User: The target is primosomal replication protein N from Sphaerotilaceae, and the binder is a 69-residue minibinder.

Target sequence: MNRVLLTAQLLERAVMRYTPAGLPALDVRLAHASQVEHAGQARQVSMEIHATAIGDVALELGRLAVGTTAEFTGFLGKQRHGKGVMLHISAFVSSPQSPELN

Starting binder: QEVDLSDLNVSPDDDAKPIEEKGDKTLFVIPAKDKNGNDGYLFTVRENGKSRFFWMYKYDLKKALSLLN

Computed backbone of the complex, before any changes:
């Protein structure tokens, strides 16, 4: 199982690119901030992550205003370039709920 | 030559360049390798949510543009 659910704010988008199949693809940077319970204690989490979307999700993501908070579903994989991991976005929903929820 | 994408060493992480549009068709190109590691070019014609793939060992824009006809 490799499934991630993450509430995050869209910080920036790269220029729309295309896969070898001609599908639209979009790389973005996301910001996450929350408070979670970890080992019985409250822990503040704050991070920026790289993410990418392909297909219709990329088109939808290209229309999302920078600064908008949304709930992203996807999986973790290698970054396209360089070291580390990135979120591969399968879907997202703009939510009016507080981004501070766990 | 028309090919299946599975016959090539390409991945969704690779970038193709849109080079021309005609009607509902869009032509893309990406430098790529065949299964044996030989260099060439993948041309993709995307129309109405479907893609057709064409392989050329030499870049030939004139022949590639004819794929839109």
């Amino acid at each position: 199982m490799n499934r991630v659910l993450l509430t995050a704010q869209l910080l920036e988008r790269a220029v729309m690119r295309y896969t070898p199949a001609g599908l639209p693809a979009l790389d973005v940077r996301l910001a996450h901030a929350s408070q979670v319970e970890h080992a019985g204690q409250a822990r503040q989490v704050s991070m920026e992550i790289h993410a990418t979307a392909i297909g219709d999700v990329a088109l939808e993501l290209g229309r999302l205003a920078v600064g908008t908070t949304a709930e992203f579903t996807g999986f973790l994989g290698k970054q396209r370039h360089g070291k580390g991991v990135m979120l591969h976005i399968s879907a997202f929903v703009s939510s009016p709920q507080s981004p501070e929820l766990n | 030559q028309e090919v299946d994408l599975s016959d090539l060493n390409v991945s969704p992480d690779d970038d193709a360049k849109p080079i021309e549009e005609k009607g509902d068709k869009t032509l893309f190109v990406i430098p790529a390798k065949d299964k044996n590691g030989n260099d060439g070019y993948l041309f993709t014609v995307r129309e109405n949510g479907k893609s057709r793939f064409f392989w050329m060992y030499k870049y030939d824009l004139k022949k590639a543009l004819s794929l839109l006809n």

What does the site look like?

Model: It centres on target residues R17 to L23, where two strands meet in a turn at P20 and A21, with R80 on a nearby loop. A binder loop runs along target R17, Y18, P20 and R80, while the binder's strands cover Y18 and the turn. All structures and binding outcomes here are computed, with no measurements behind them. Each candidate is compared with its parent, the best design so far.

User: Binder P18, in the first strand, rests against target Y18. Would P18V be worth keeping for binding purposes?

Model: Not especially; predicted binding barely changes, so the parent stays. Valine also lies against target Y18, which suggests that either compact nonpolar side chain can cover that ring.

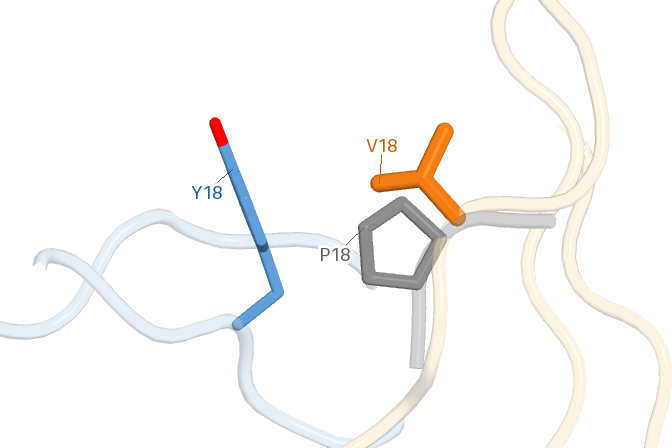
The P18V swap beside target Y18, with the old side chain gray, the new one orange and the target blue. These views use one predicted model apiece and draw its polar contacts as dashes; the discussion ignores those that don't recur across predictions.

User: Binder D13 touches target R80 and hydrogen-bonds to it through the backbone, while binder D14 and F53 touch target P20 and A21, respectively. Does a candidate with D13T, D14S and F53Y lose or gain affinity?

Model: It is predicted to lose a great deal and is dropped. No reliable bound arrangement emerges, and with three swaps made together, the loss cannot be assigned to any one.

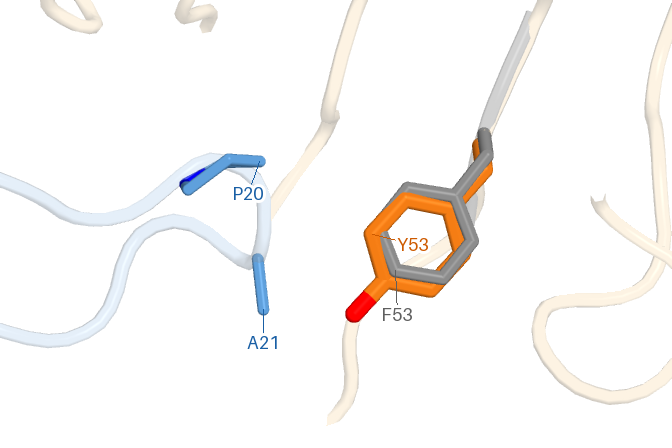
F53Y, with the candidate laid onto the parent's pose, near target P20 and A21.

User: Binder A16, in the loop, makes a backbone-to-backbone hydrogen bond with target Y18. Does A16V leave affinity intact?

Model: No, predicted affinity drops sharply, so alanine stays. The binder can no longer be placed with confidence. A bond between backbones needs the chains close together, and branched valine may crowd that approach.

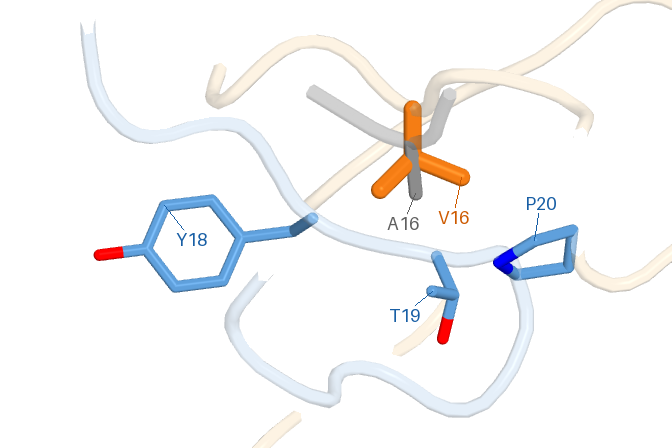
A16V beside target Y18, T19 and P20.

User: Binder S51, in the fourth strand, hydrogen-bonds to the backbone of target A21. State how S51K alters the interaction.

Model: The modelled interaction is greatly diminished, and the swap is discarded. Its contacts are uncertain, but a long, charged lysine probably cannot reproduce the close bond that serine's small hydroxyl makes with the turn.

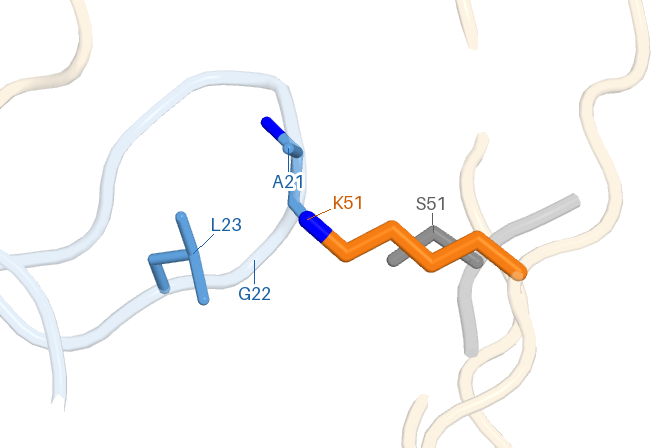
S51K, overlaid on the parent's pose, with target A21, G22 and L23.

User: Back at binder A16, with its backbone bond to target Y18, would A16L be worth adopting?

Model: No, predicted binding declines, though less severely than with valine. Again there is no dependable pose. Both larger side chains do worse than alanine, which suggests limited room, although size alone does not explain why valine suffers more.

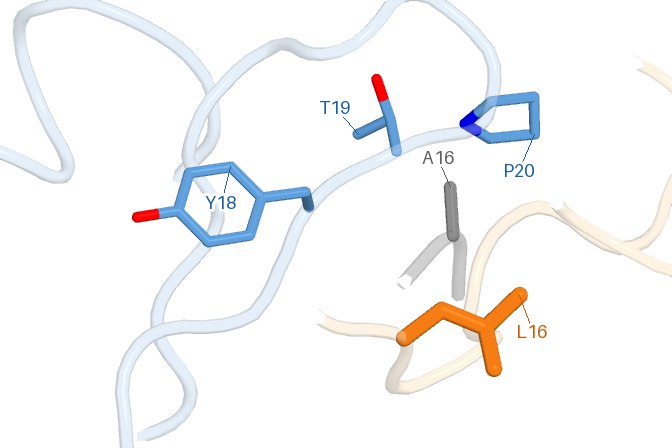
A16L, overlaid on the parent's pose, with target Y18, T19 and P20.

User: Binder S11 grazes target P20. Binder D15 lies against target R17 and forms salt bridges with R17 and R80, and binder R46 contacts target G22 and L23. Do S11I, D15E and R46L together lose or gain affinity?

Model: They lose heavily in the prediction, and none is kept. The candidate has no trustworthy placement. The longer glutamate might misalign the salt bridges, or leucine might cover the target less well than arginine, but these effects cannot be separated from each other or from S11I.

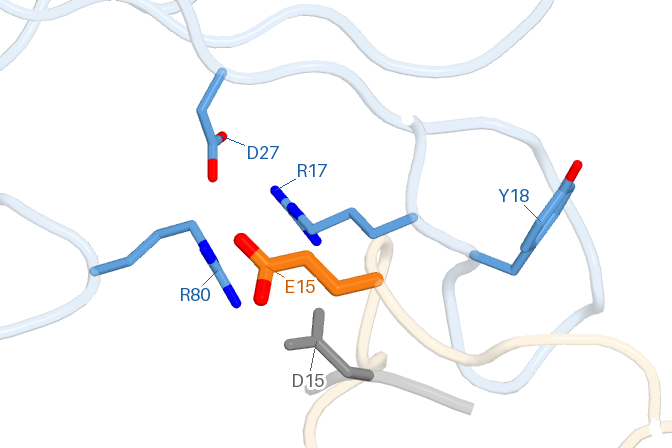
D15E, overlaid on the parent's pose, with target R17, Y18, D27 and R80.

User: Does D15T alone, replacing the aspartate that bridges to target R17 and R80, leave affinity intact?

Model: Predicted affinity actually increases, and this candidate becomes the parent. Threonine still touches target R17 but gives up both salt bridges, while neighbouring binder D14 gains a backbone hydrogen bond to target R17. A small neutral residue may let this acidic loop settle more favorably, outweighing the lost charge pairs.

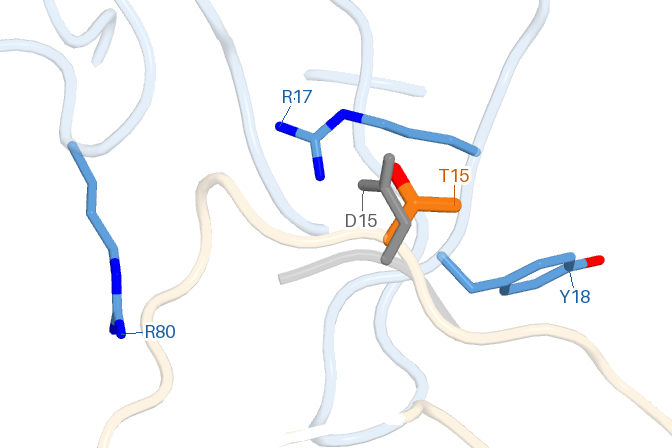
D15T with target R17, Y18 and R80.

User: Binder D4, in a loop near the start of the chain, has no consistent target contact. State how D4L alters the interaction.

Model: It leaves the computed interaction essentially unaltered and is not carried forward. Leucine finds no lasting contact either, so its nonpolar surface apparently has nothing on the target to cover.

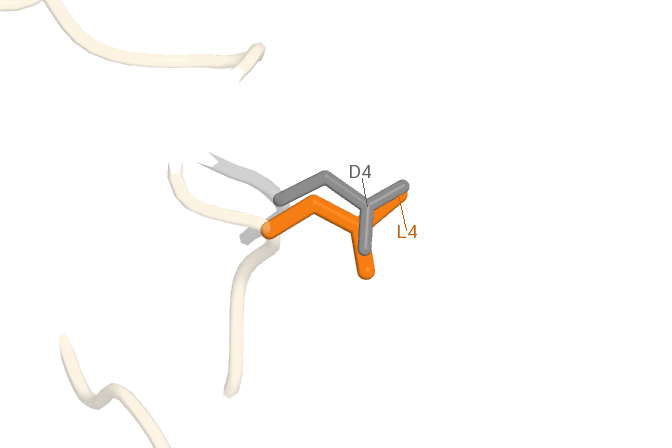
D4L, with no target residue close enough to draw.

User: In this parent, binder D14 has that backbone bond to target R17, plus a contact with P20, a salt bridge with R80 and a hydrogen bond to H81. Would D14L be worth keeping?

Model: No, predicted binding declines steeply, so aspartate stays. Leucine retains only the contact with target P20, and binder P12 also loses a backbone hydrogen bond to target R17. In this parent, the aspartate's polar contacts may help hold the surrounding loop in place.

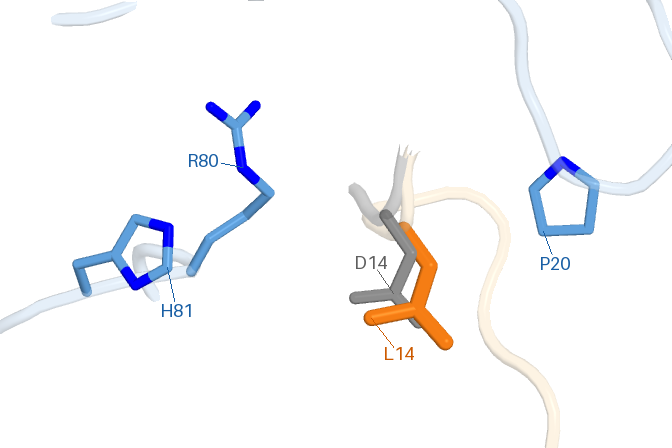
D14L with target P20, R80 and H81.

User: Binder N9, in the loop, hydrogen-bonds to target R80 through both backbone and side chain. Does N9M lose or gain affinity?

Model: Neither, by the prediction, and the parent stands. Methionine makes no persistent target contact, so the asparagine's bonds seem to add little overall, perhaps because water can satisfy the same groups.

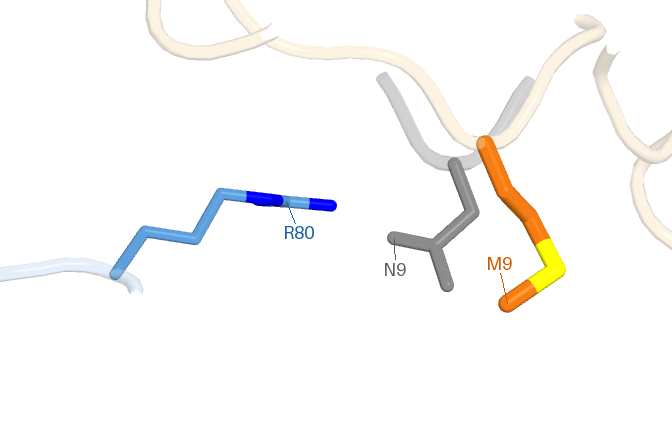
N9M near target R80.

User: Binder D13, further along the loop, now simply leans on target R80. Does D13L leave affinity intact?

Model: Computed affinity rises, and D13L joins D15T in the parent. Leucine sits against target R80 and H88, with backbone hydrogen bonds to R17 and R80. Binder I30 also comes into contact with target P20. Leucine probably suits the arginine's hydrocarbon stem and the histidine ring, covering them without the cost of burying a charge.

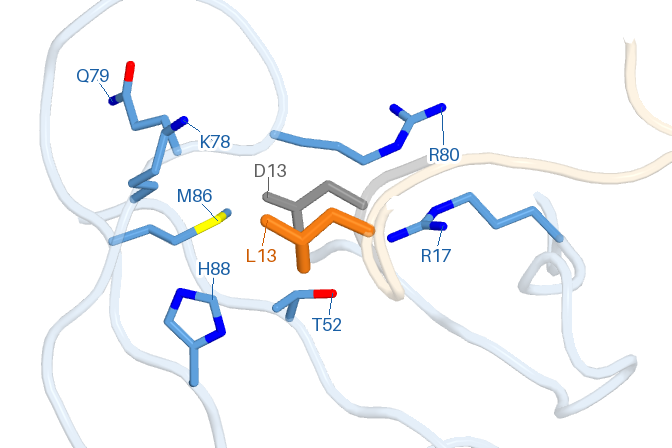
D13L among target R17, T52, K78, Q79, R80, M86 and H88.

User: Binder F28, in the second strand, lies against target Y18 and G22. State how F28M alters the interaction.

Model: The predicted interaction is diminished, so phenylalanine stays. Methionine reaches the same residues, but contacts shift elsewhere. Binder L5 and P12 pick up target A21 and I54, respectively, while binder T44 stops packing against target A21 and binder R46 leaves target L23. The rigid aromatic ring may seat the sheet on the turn better than a flexible chain does.

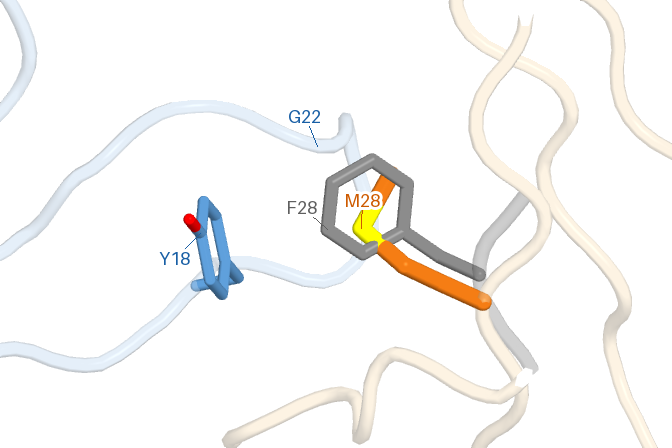
F28M with target Y18 and G22.

User: Binder D14 now has its backbone bond to target R17 and its contact with target P20. Would D14M be worth keeping?

Model: Not especially; modelled binding hardly moves, and the parent is retained. Methionine keeps both contacts and adds one with target R80. Binder P12 gains target I54, while binder I30 loses target P20. The contrast with D14L may reflect the surviving backbone bond, or a parent whose aspartate has no salt bridge to lose. Both side chain and parent differ, so the cause remains open.

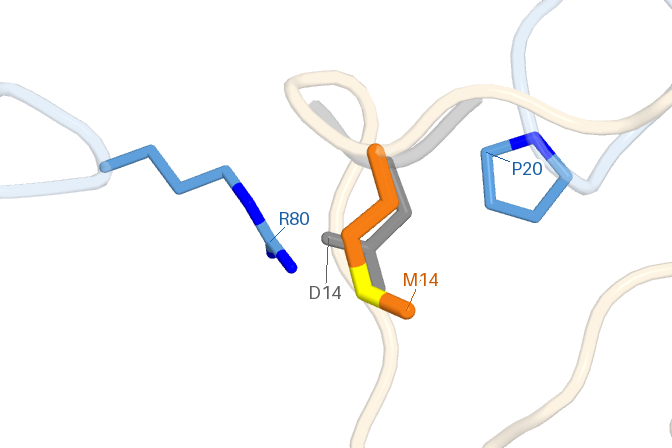
D14M with target P20 and R80.

User: Binder E21, P31 and M56 lie in the first, second and fourth strands, none in regular contact with the target. Does combining E21K, P31A and M56F lose or gain affinity?

Model: It gains predicted affinity, and all three swaps pass into the parent. None of the new residues steadily touches the target, so contacts do not explain the gain. The binder's own sheet might be better supported, since alanine has the backbone NH that proline lacks, but no single swap can be credited.

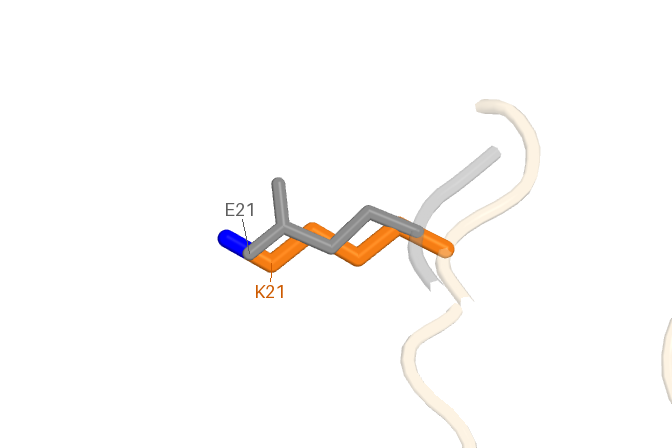
E21K, with no target residue close enough to draw.

User: Binder T44, in the third strand, hydrogen-bonds to the backbone of target P20 and touches target A21. Does T44W leave affinity intact?

Model: No, expected affinity falls drastically, and threonine stays. The candidate has no well-defined position on the target. Tryptophan removes the hydroxyl and probably adds far more bulk than fits against the turn.

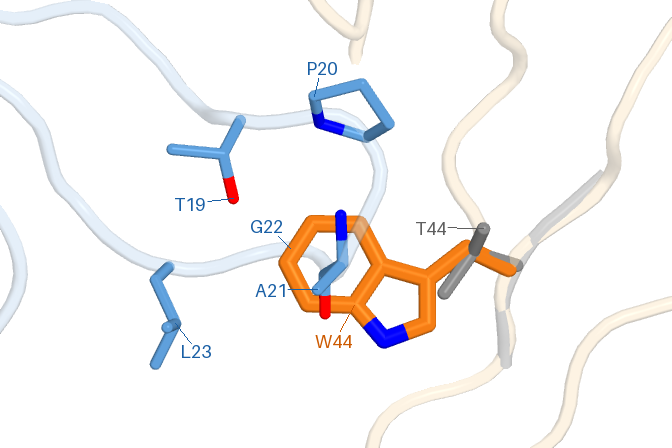
T44W, overlaid on the parent's pose, with target T19, P20, A21, G22 and L23.

User: Binder S51 still bonds to the backbone of target A21. State how S51M alters the interaction.

Model: The computed interaction is much weaker, so serine is retained. As with lysine, the bound arrangement is unresolved. Methionine is neutral, so the shared problem is more likely the extra length or the missing hydroxyl than charge.

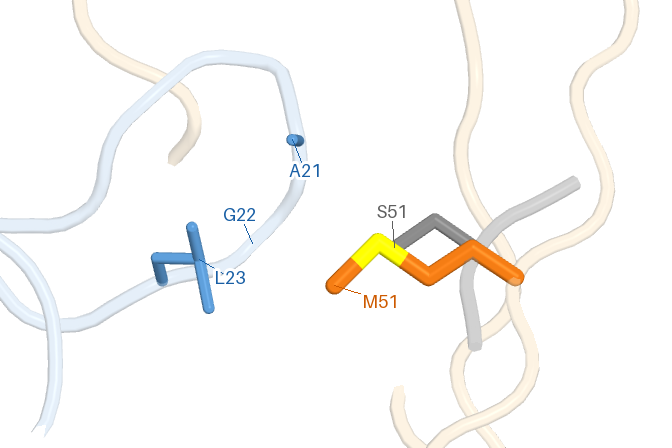
S51M, overlaid on the parent's pose, with target A21, G22 and L23.

User: Which design comes out best overall?

Model: The one carrying D13L, D15T, E21K, P31A and M56F. It is predicted to bind far better than the starting design, with a confidently modelled interface.

Final binder: QEVDLSDLNVSPLDTAKPIEKKGDKTLFVIAAKDKNGNDGYLFTVRENGKSRFFWFYKYDLKKALSLLN

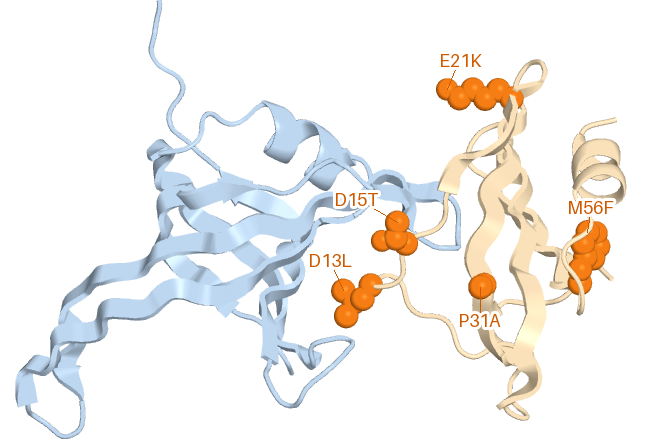
The whole final complex, with the target pale blue, the binder pale orange and the side chains that differ from the start as orange spheres.

User: What does this target want from a binder?

Model: The predictions favor a close fit around the target's turn. Small hydroxyl side chains at binder T44 and S51 bond to the backbone of target P20 and A21, and a small residue at binder A16 pairs backbones with target Y18. An aromatic ring is preferred at binder F28, against target Y18 and G22, while binder position 18 accepts proline or valine. Binder V10, I30, R46 and F53 complete the enclosure, though no single swap tests their preferences.

In the binder's loop, the predictions favor neutral threonine at position 15, beside target R17, and nonpolar leucine at 13, which in the final design touches target T52, Q79, R80, M86 and H88. Binder P12 and D14 make backbone bonds to target R17. Aspartate at 14 also pairs with target R80, though methionine is tolerated in a parent carrying L13.

They argue against larger side chains at binder positions 16, 44 and 51, against trading the ring at 28 for methionine, and against loop swaps such as D14L that cost the backbone bonds to target R17.